The target is venom allergen 3 from Solenopsis invicta.

Target sequence: TNYCNLQSCKRNNAIHTMCQYTSPTPGPMCLEYSNVGFTDAEKDAIVNKHNELRQRVASGKEMRGTNGPQPPAVKMPNLTWDPELATIAQRWANQCTFEHDACRNVERFAVGQNIAATSSSGKNKSTPNEMILLWYNEVKDFDNRWISSFPSDDNILMKVGHYTQIVWAKTTKIGCGRIMFKEPDNWTKHYLVCNYGPAGNVLGAPIYEIKK

Starting minibinder sequence: MRDDDDDRLRIRLSWELPEDTARRRRRDDEVVRVAQLGPNEVVERRGGRRRFETTIDRRDDDR

Predicted starting complex, target first:
Amino acid sequence: TNYCNLQSCKRNNAIHTMCQYTSPTPGPMCLEYSNVGFTDAEKDAIVNKHNELRQRVASGKEMRGTNGPQPPAVKMPNLTWDPELATIAQRWANQCTFEHDACRNVERFAVGQNIAATSSSGKNKSTPNEMILLWYNEVKDFDNRWISSFPSDDNILMKVGHYTQIVWAKTTKIGCGRIMFKEPDNWTKHYLVCNYGPAGNVLGAPIYEIKK
Amino acid sequence: MRDDDDDRLRIRLSWELPEDTARRRRRDDEVVRVAQLGPNEVVERRGGRRRFETTIDRRDDDR
């Protein structure tokens, strides 16, 4: 794919990550970097954790929420690892900047994104799966009345948007990137970028279809 | 063990609302607007894009 010509990016005057950053190696902001990317075992763990959490909700076993438990889903497909999404996520992670890239879409669909960083004044022992749980645990603030139409209120979106992307039924693909590096104050940072396709969190759309 | 007890942990989380294609004809506004929704909760708006960031400071939780 010629990412410099991707129309979904050009329409919004956004430069695609793969167009802007053509090198596969970490950029200059990545001081004393390590742990670039994921082993196959780590990729499996990320996918399996997402699917564990999706199936917890889909089977009606997530009891938390501000209006009671999360109802089961008619269909919640398992995610599969998508190498294109992962390559783009890693290219962005390699810039060592805690932001969302301007465009990360692919020809197949628009791409959603959750990002997380932990910074430790000592050794950073956080794992990708612990960071995924930080996203998922937003379910404690989720009102199950919002499932049928994703709300537009910024106060709501702030508290639940990572969770809702994880359990977004129409999302079927995930690809993540990771890097660890030193910040200028010598804290150690673990930076996780996950791309989801098709993008979830579409305002007014159902997160999943509730099973009766 | 004691060294780990003194370590500080900062957590940043962010997600971004997917672009609303119905708005592409209105304005190509590059003005960035930032709203502080709470002490550790920030919404950033640029044109039709909305980004939601939360920061959490902890000391011992994620050793």

All structures and effects on binding described here come from computation, and none has been measured experimentally.

## Mutant 1: position 13

Mutating binder Leu13 to His is computed to be unfavorable, so the starting design remains the current lead. Leu13, in the binder's first strand, rests against target Ala116, Leu134 and Trp135. Histidine gains a hydrogen bond to target His162 but gives up Leu134, and contacts elsewhere rearrange. This hydrophobic patch probably suits a nonpolar side chain better.

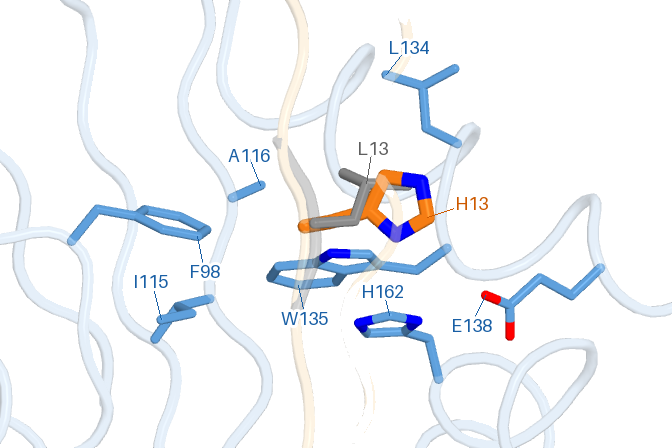
Leu13 to His near target Ala116, Leu134, Trp135 and His162, with the old side chain gray, the new one orange and target residues blue. In every panel, a dashed line is a polar contact in that particular model; the description keeps to bonds found in a majority of the models.

## Mutant 2: positions 13, 42 and 52

Leu13 to Gln, Val42 to Leu and Phe52 to Trp together come out far behind in the prediction and are dropped. The mutant cannot be placed reliably on the target, so its contacts are unknown. In the current lead, Val42 in the third strand only grazes target Met158, while Phe52 in the fourth lies against target Asp154, Leu157 and Met158. A polar glutamine on the hydrophobic patch or an oversized tryptophan could be responsible, but neither is tested alone.

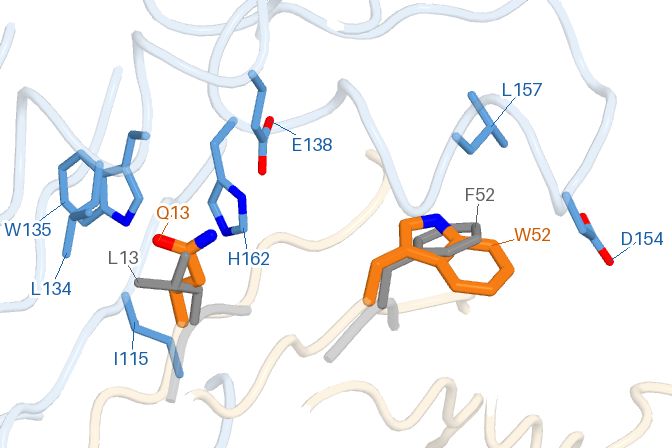
Leu13 to Gln and Phe52 to Trp, with target Leu134, Trp135, Asp154 and Leu157.

## Mutant 3: positions 14, 15 and 18

The combination of Ser14 to His, Trp15 to Thr and Pro18 to Tyr is computed to be strongly unfavorable and is not kept. In the binder's first strand, Ser14 fits against target Phe98, His100 and Ile115 and hydrogen-bonds to His100. Binder Trp15 contacts target Phe150, Leu157, Gly161, His162 and Asn201, and Pro18 in the following loop meets target Asn201 and Val202. No dependable complex is predicted for the mutant. Crowding at position 14 and loss of the aromatic ring at 15 are both plausible causes.

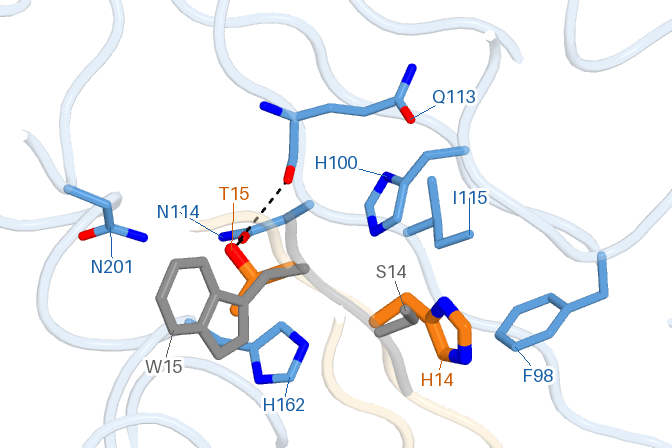
Ser14 to His and Trp15 to Thr, with target Phe98, His100, Ile115 and His162.

## Mutant 4: position 11

Ile11 to Leu comes out about level with the current lead in the prediction, and isoleucine stays. Both side chains reach from the first strand to target Leu134, and leucine also touches target Thr118. The binder shifts, gaining a salt bridge to target Arg11 and losing one to target Lys125, among other exchanges that may roughly cancel.

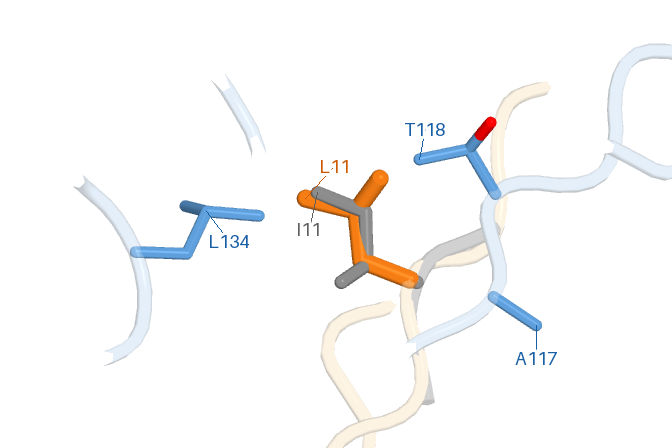
Ile11 to Leu, with target Ala117, Thr118 and Leu134.

## Mutant 5: position 15

Trp15 to Tyr is computed to be favorable, and this mutant becomes the current lead. Tyrosine preserves the main-chain hydrogen bonds to target His100 and His162 and the packing against target Leu157, Gly161 and His162. Its hydroxyl can donate a hydrogen bond as the indole NH does, and the bond to the Leu157 backbone persists. Contacts with target Phe150 and Asn201 disappear. The smaller ring thus appears sufficient, although the contacts do not explain the gain.

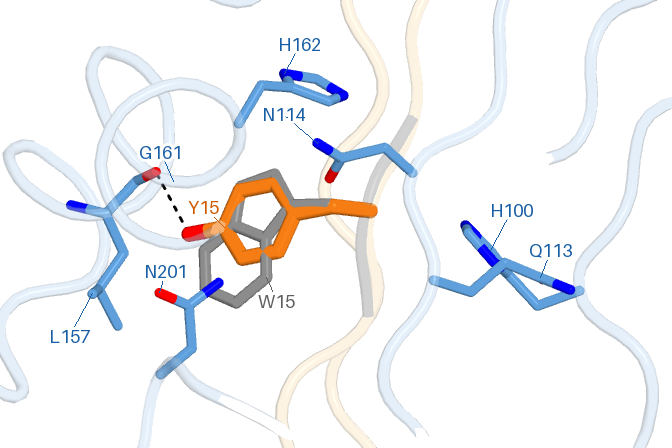
Trp15 to Tyr, with target His100, Leu157, Gly161, His162 and Asn201.

## Mutant 6: positions 7, 13 and 49

With Asp7 to Tyr, Leu13 to Val and Arg49 to Gln, the binder comes out far behind in the prediction, and the current lead stands. Of the two binder loop residues, Asp7 only brushes target Ser120 to Lys123, whereas Arg49 hydrogen-bonds to the backbone of target Asp101 and Ala102. The mutant's placement is too uncertain to assign contacts. Valine may be too short to replace leucine against target Ala116 and Leu134, but either loop mutation could also contribute.

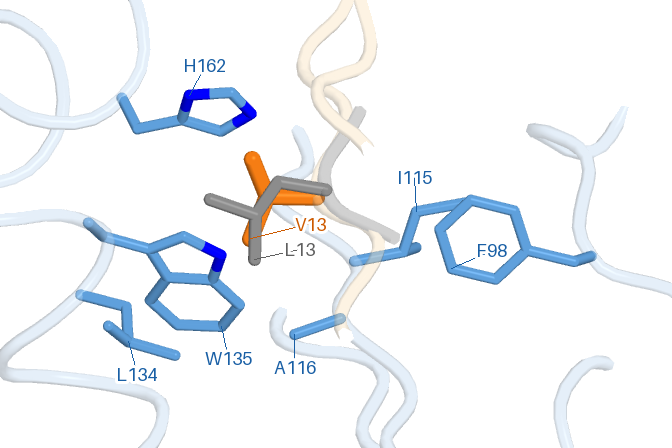
Leu13 to Val, with target Ala116, Leu134 and Trp135.

## Mutant 7: position 15

Tyr15 to Glu is computed to be highly unfavorable, so tyrosine is retained. This mutation alone leaves the binder without a reliable modelled position on the target. Glutamate removes the ring that lay against target Leu157, Gly161 and His162, and its charge would probably be costly to bury there.

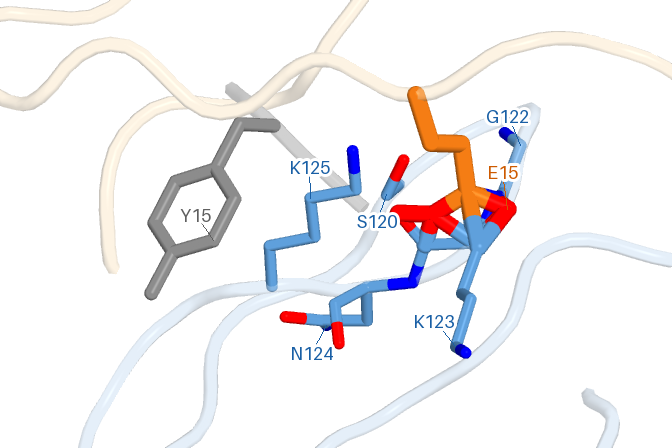
Tyr15 to Glu, with the old binder laid onto the new pose and target Ser120, Gly122, Lys123, Asn124 and Lys125 drawn.

## Mutant 8: positions 3, 10 and 21

Asp3 to Arg, Arg10 to Glu and Thr21 to Ser are together computed to be neutral and are not carried forward. Position 3, in the binder's N-terminal loop, makes no lasting contact with either side chain. In the first strand, Glu10 keeps the backbone pairing with target Ser119 but loses arginine's packing against target Trp187. Ser21, in the binder's helix, gains contact with target Leu203, so small gains and losses may offset each other.

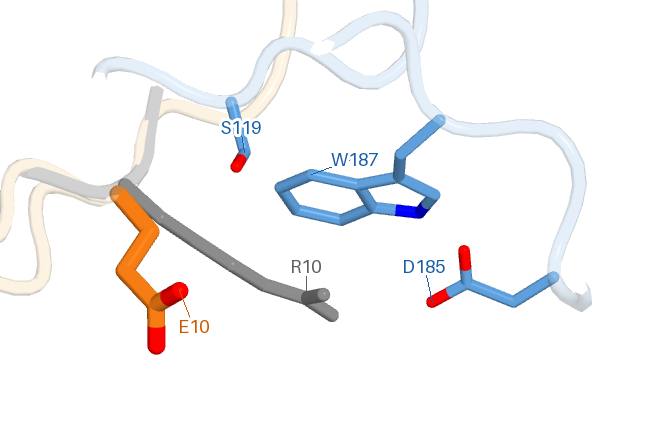
Arg10 to Glu, with target Ser119, Asp185 and Trp187.

## Mutant 9: positions 7, 35 and 50

The mutant carrying Asp7 to Ile, Ala35 to Gln and Arg50 to Ser comes out far behind in the prediction and is discarded. It yields no trustworthy complex. In the current lead, Asp7 is peripheral and Ala35, in the second strand, has no stable target contact. Binder loop residue Arg50 forms a salt bridge with target Asp154 and a hydrogen bond to the backbone of target Ser152. Losing these may matter, but the three mutations cannot be separated.

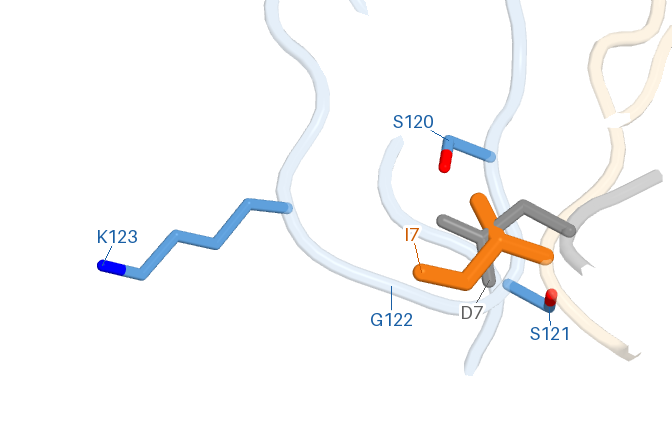
Asp7 to Ile, with target Ser120, Ser121, Gly122 and Lys123.

## Mutant 10: positions 3, 5 and 45

Asp3 to Arg, Asp5 to Pro and Arg45 to Tyr come out slightly ahead in the prediction, and all three join Tyr15 in the current lead. Loop positions 3 and 5 make no consistent target contact before or after. In the third strand, position 45 trades a salt bridge with target Asp154 for packing against target Met158 and Lys159. An aromatic ring suits methionine and the aliphatic part of lysine, although the small gain cannot be assigned to one mutation.

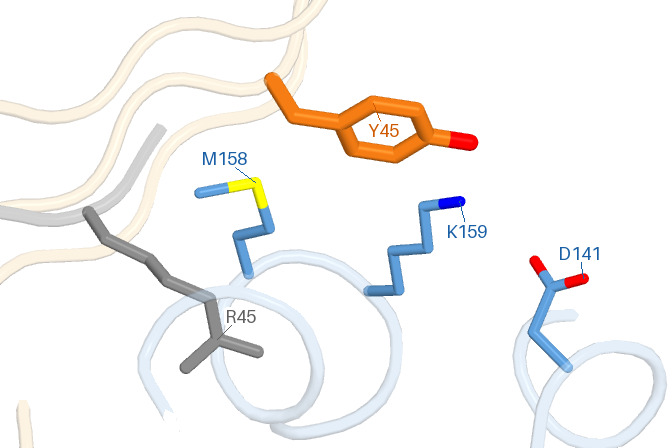
Arg45 to Tyr, with the old binder laid onto the new pose and target Asp141, Met158 and Lys159 drawn.

## Mutant 11: position 15

Reverting Tyr15 to Trp leaves the prediction essentially unchanged, and the current lead keeps tyrosine. Tryptophan recovers target Phe150 and Asn201, while binder Leu17 loses target Leu157 and binder Pro18 loses target Val202. Either ring appears to fit, and tyrosine's earlier advantage may depend on the surrounding sequence.

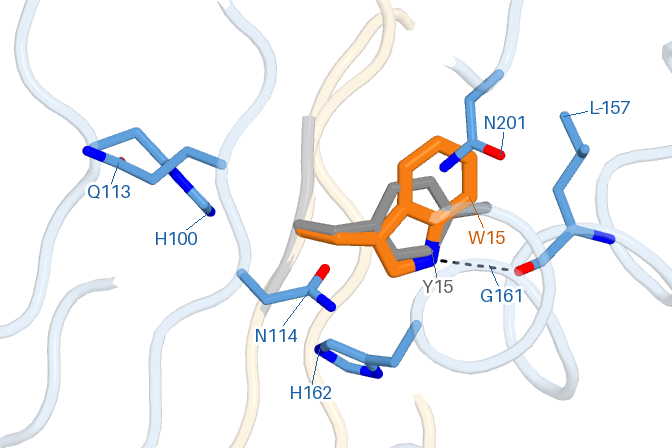
Tyr15 to Trp, with target Leu157, Gly161, His162 and Asn201.

## Mutant 12: positions 12, 15 and 21

Combining Arg12 to Glu, Tyr15 to Trp and Thr21 to Gly is computed to be unfavorable, and none is adopted. Arg12, in the binder's first strand, sits near the like charge of target Lys189. Glutamate turns this into a salt bridge while still contacting target Phe98 and Ala117, so its own contacts do not explain the decline. Binder Trp15 packs as it did when neutral on its own. Binder Gly21 nearly loses touch with target Leu203, and its flexibility may also weaken the helix.

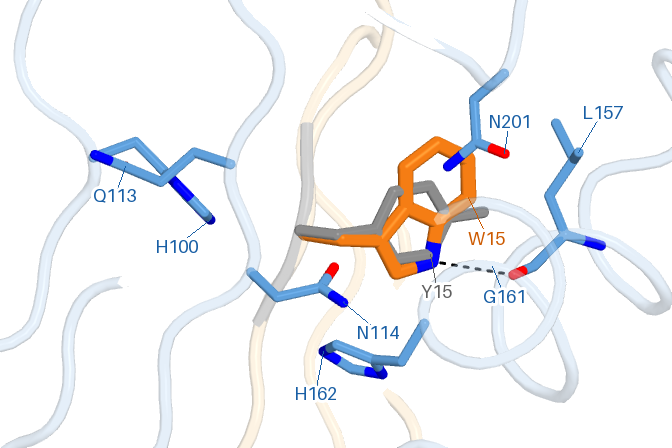
Tyr15 to Trp in mutant 12, with target His100, Leu157, His162 and Asn201.

## Mutant 13: positions 3, 12 and 15

Arg3 to Asp, Arg12 to Glu and Tyr15 to Trp probably come out behind in the prediction, leaving the current lead in place. Binder Asp3 gains a salt bridge to target Lys125 as binder Asp4 loses its own. Glu12 again pairs with target Lys189, and Trp15 regains its wider packing. As in mutant 12, binder Leu17 and Arg25 lose contact with target Leu157 and Leu203, respectively. Both results cast suspicion on Glu12, at least alongside Trp15, without isolating it.

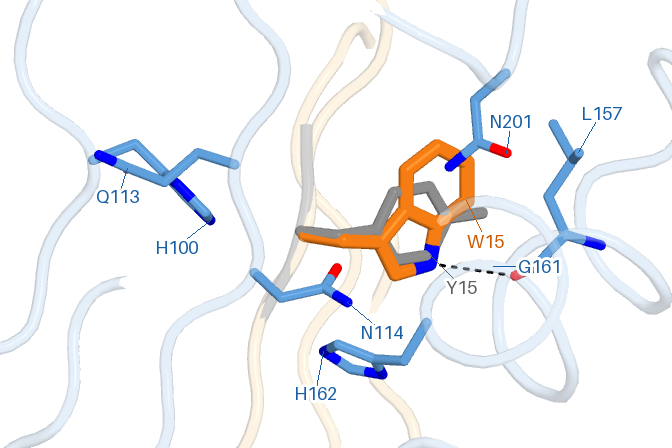
Tyr15 to Trp in mutant 13, with target His100, Leu157, Gly161 and His162.

## Mutant 14: positions 8, 20 and 21

Arg8 to Asp, Asp20 to Glu and Thr21 to Ser are together computed to be favorable and enter the current lead. Binder loop residue Asp8 retains arginine's main-chain hydrogen bonds to target Ser121 and its contact with target Trp187. In the helix, position 20 loses a marginal contact with target Asn12, while Ser21 stays against target Leu203 and adds a hydrogen bond to its backbone. Binder Asp4 loses its salt bridge to target Lys125. The new hydrogen bond may help, but Ser21 also occurs in the neutral mutant 8, and the gain belongs to the set.

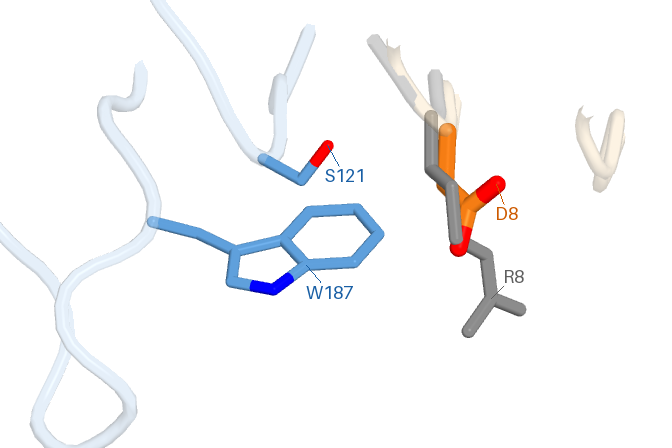
Arg8 to Asp, with target Ser121 and Trp187.

## Final design and target preferences

Mutant 14 is the best design overall and comes out far ahead of the start in the prediction, with a confidently modelled interface. It carries Asp3 to Arg, Asp5 to Pro, Arg8 to Asp, Trp15 to Tyr, Asp20 to Glu, Thr21 to Ser and Arg45 to Tyr.

Final sequence: MRRDPDDDLRIRLSYELPEESARRRRRDDEVVRVAQLGPNEVVEYRGGRRRFETTIDRRDDDR

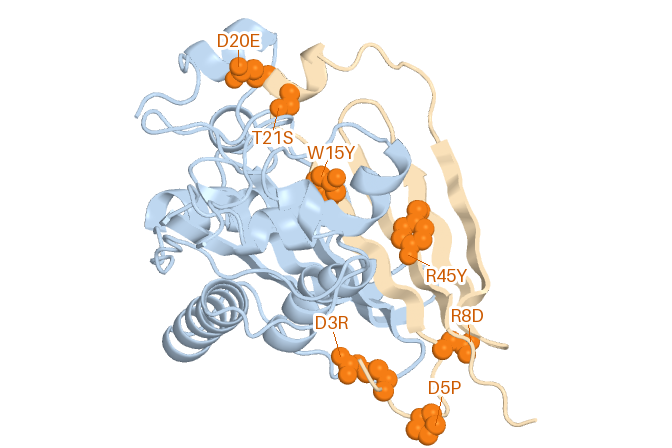
The final complex, with the target pale blue, the binder pale orange and side chains that differ from the start as orange spheres.

The predictions favor a binder that pairs its backbone with an exposed target strand, with binder positions 8, 10, 12 and 14 bonded to target Ser121, Ser119, Ala117 and Ile115. Along this segment they favor Tyr or Trp at 15 against target Leu157, Gly161 and His162, leucine at 13 on target Ala116, Leu134 and Trp135, and Ile or Leu at 11.

Around this core, the best design keeps a small serine at 14 beside target His100, places aromatic rings at 45 and 52 against target Met158, and bonds a serine at 21 to target Leu203. Support for these choices is weaker because each position changes only in combination.

The predictions argue most directly against glutamate at 15 and histidine at 13, and every mutant that replaces binder Leu13 falls behind. They also caution against relying on charge pairing alone, since neither mutant with a new salt bridge to target Lys189 comes out ahead.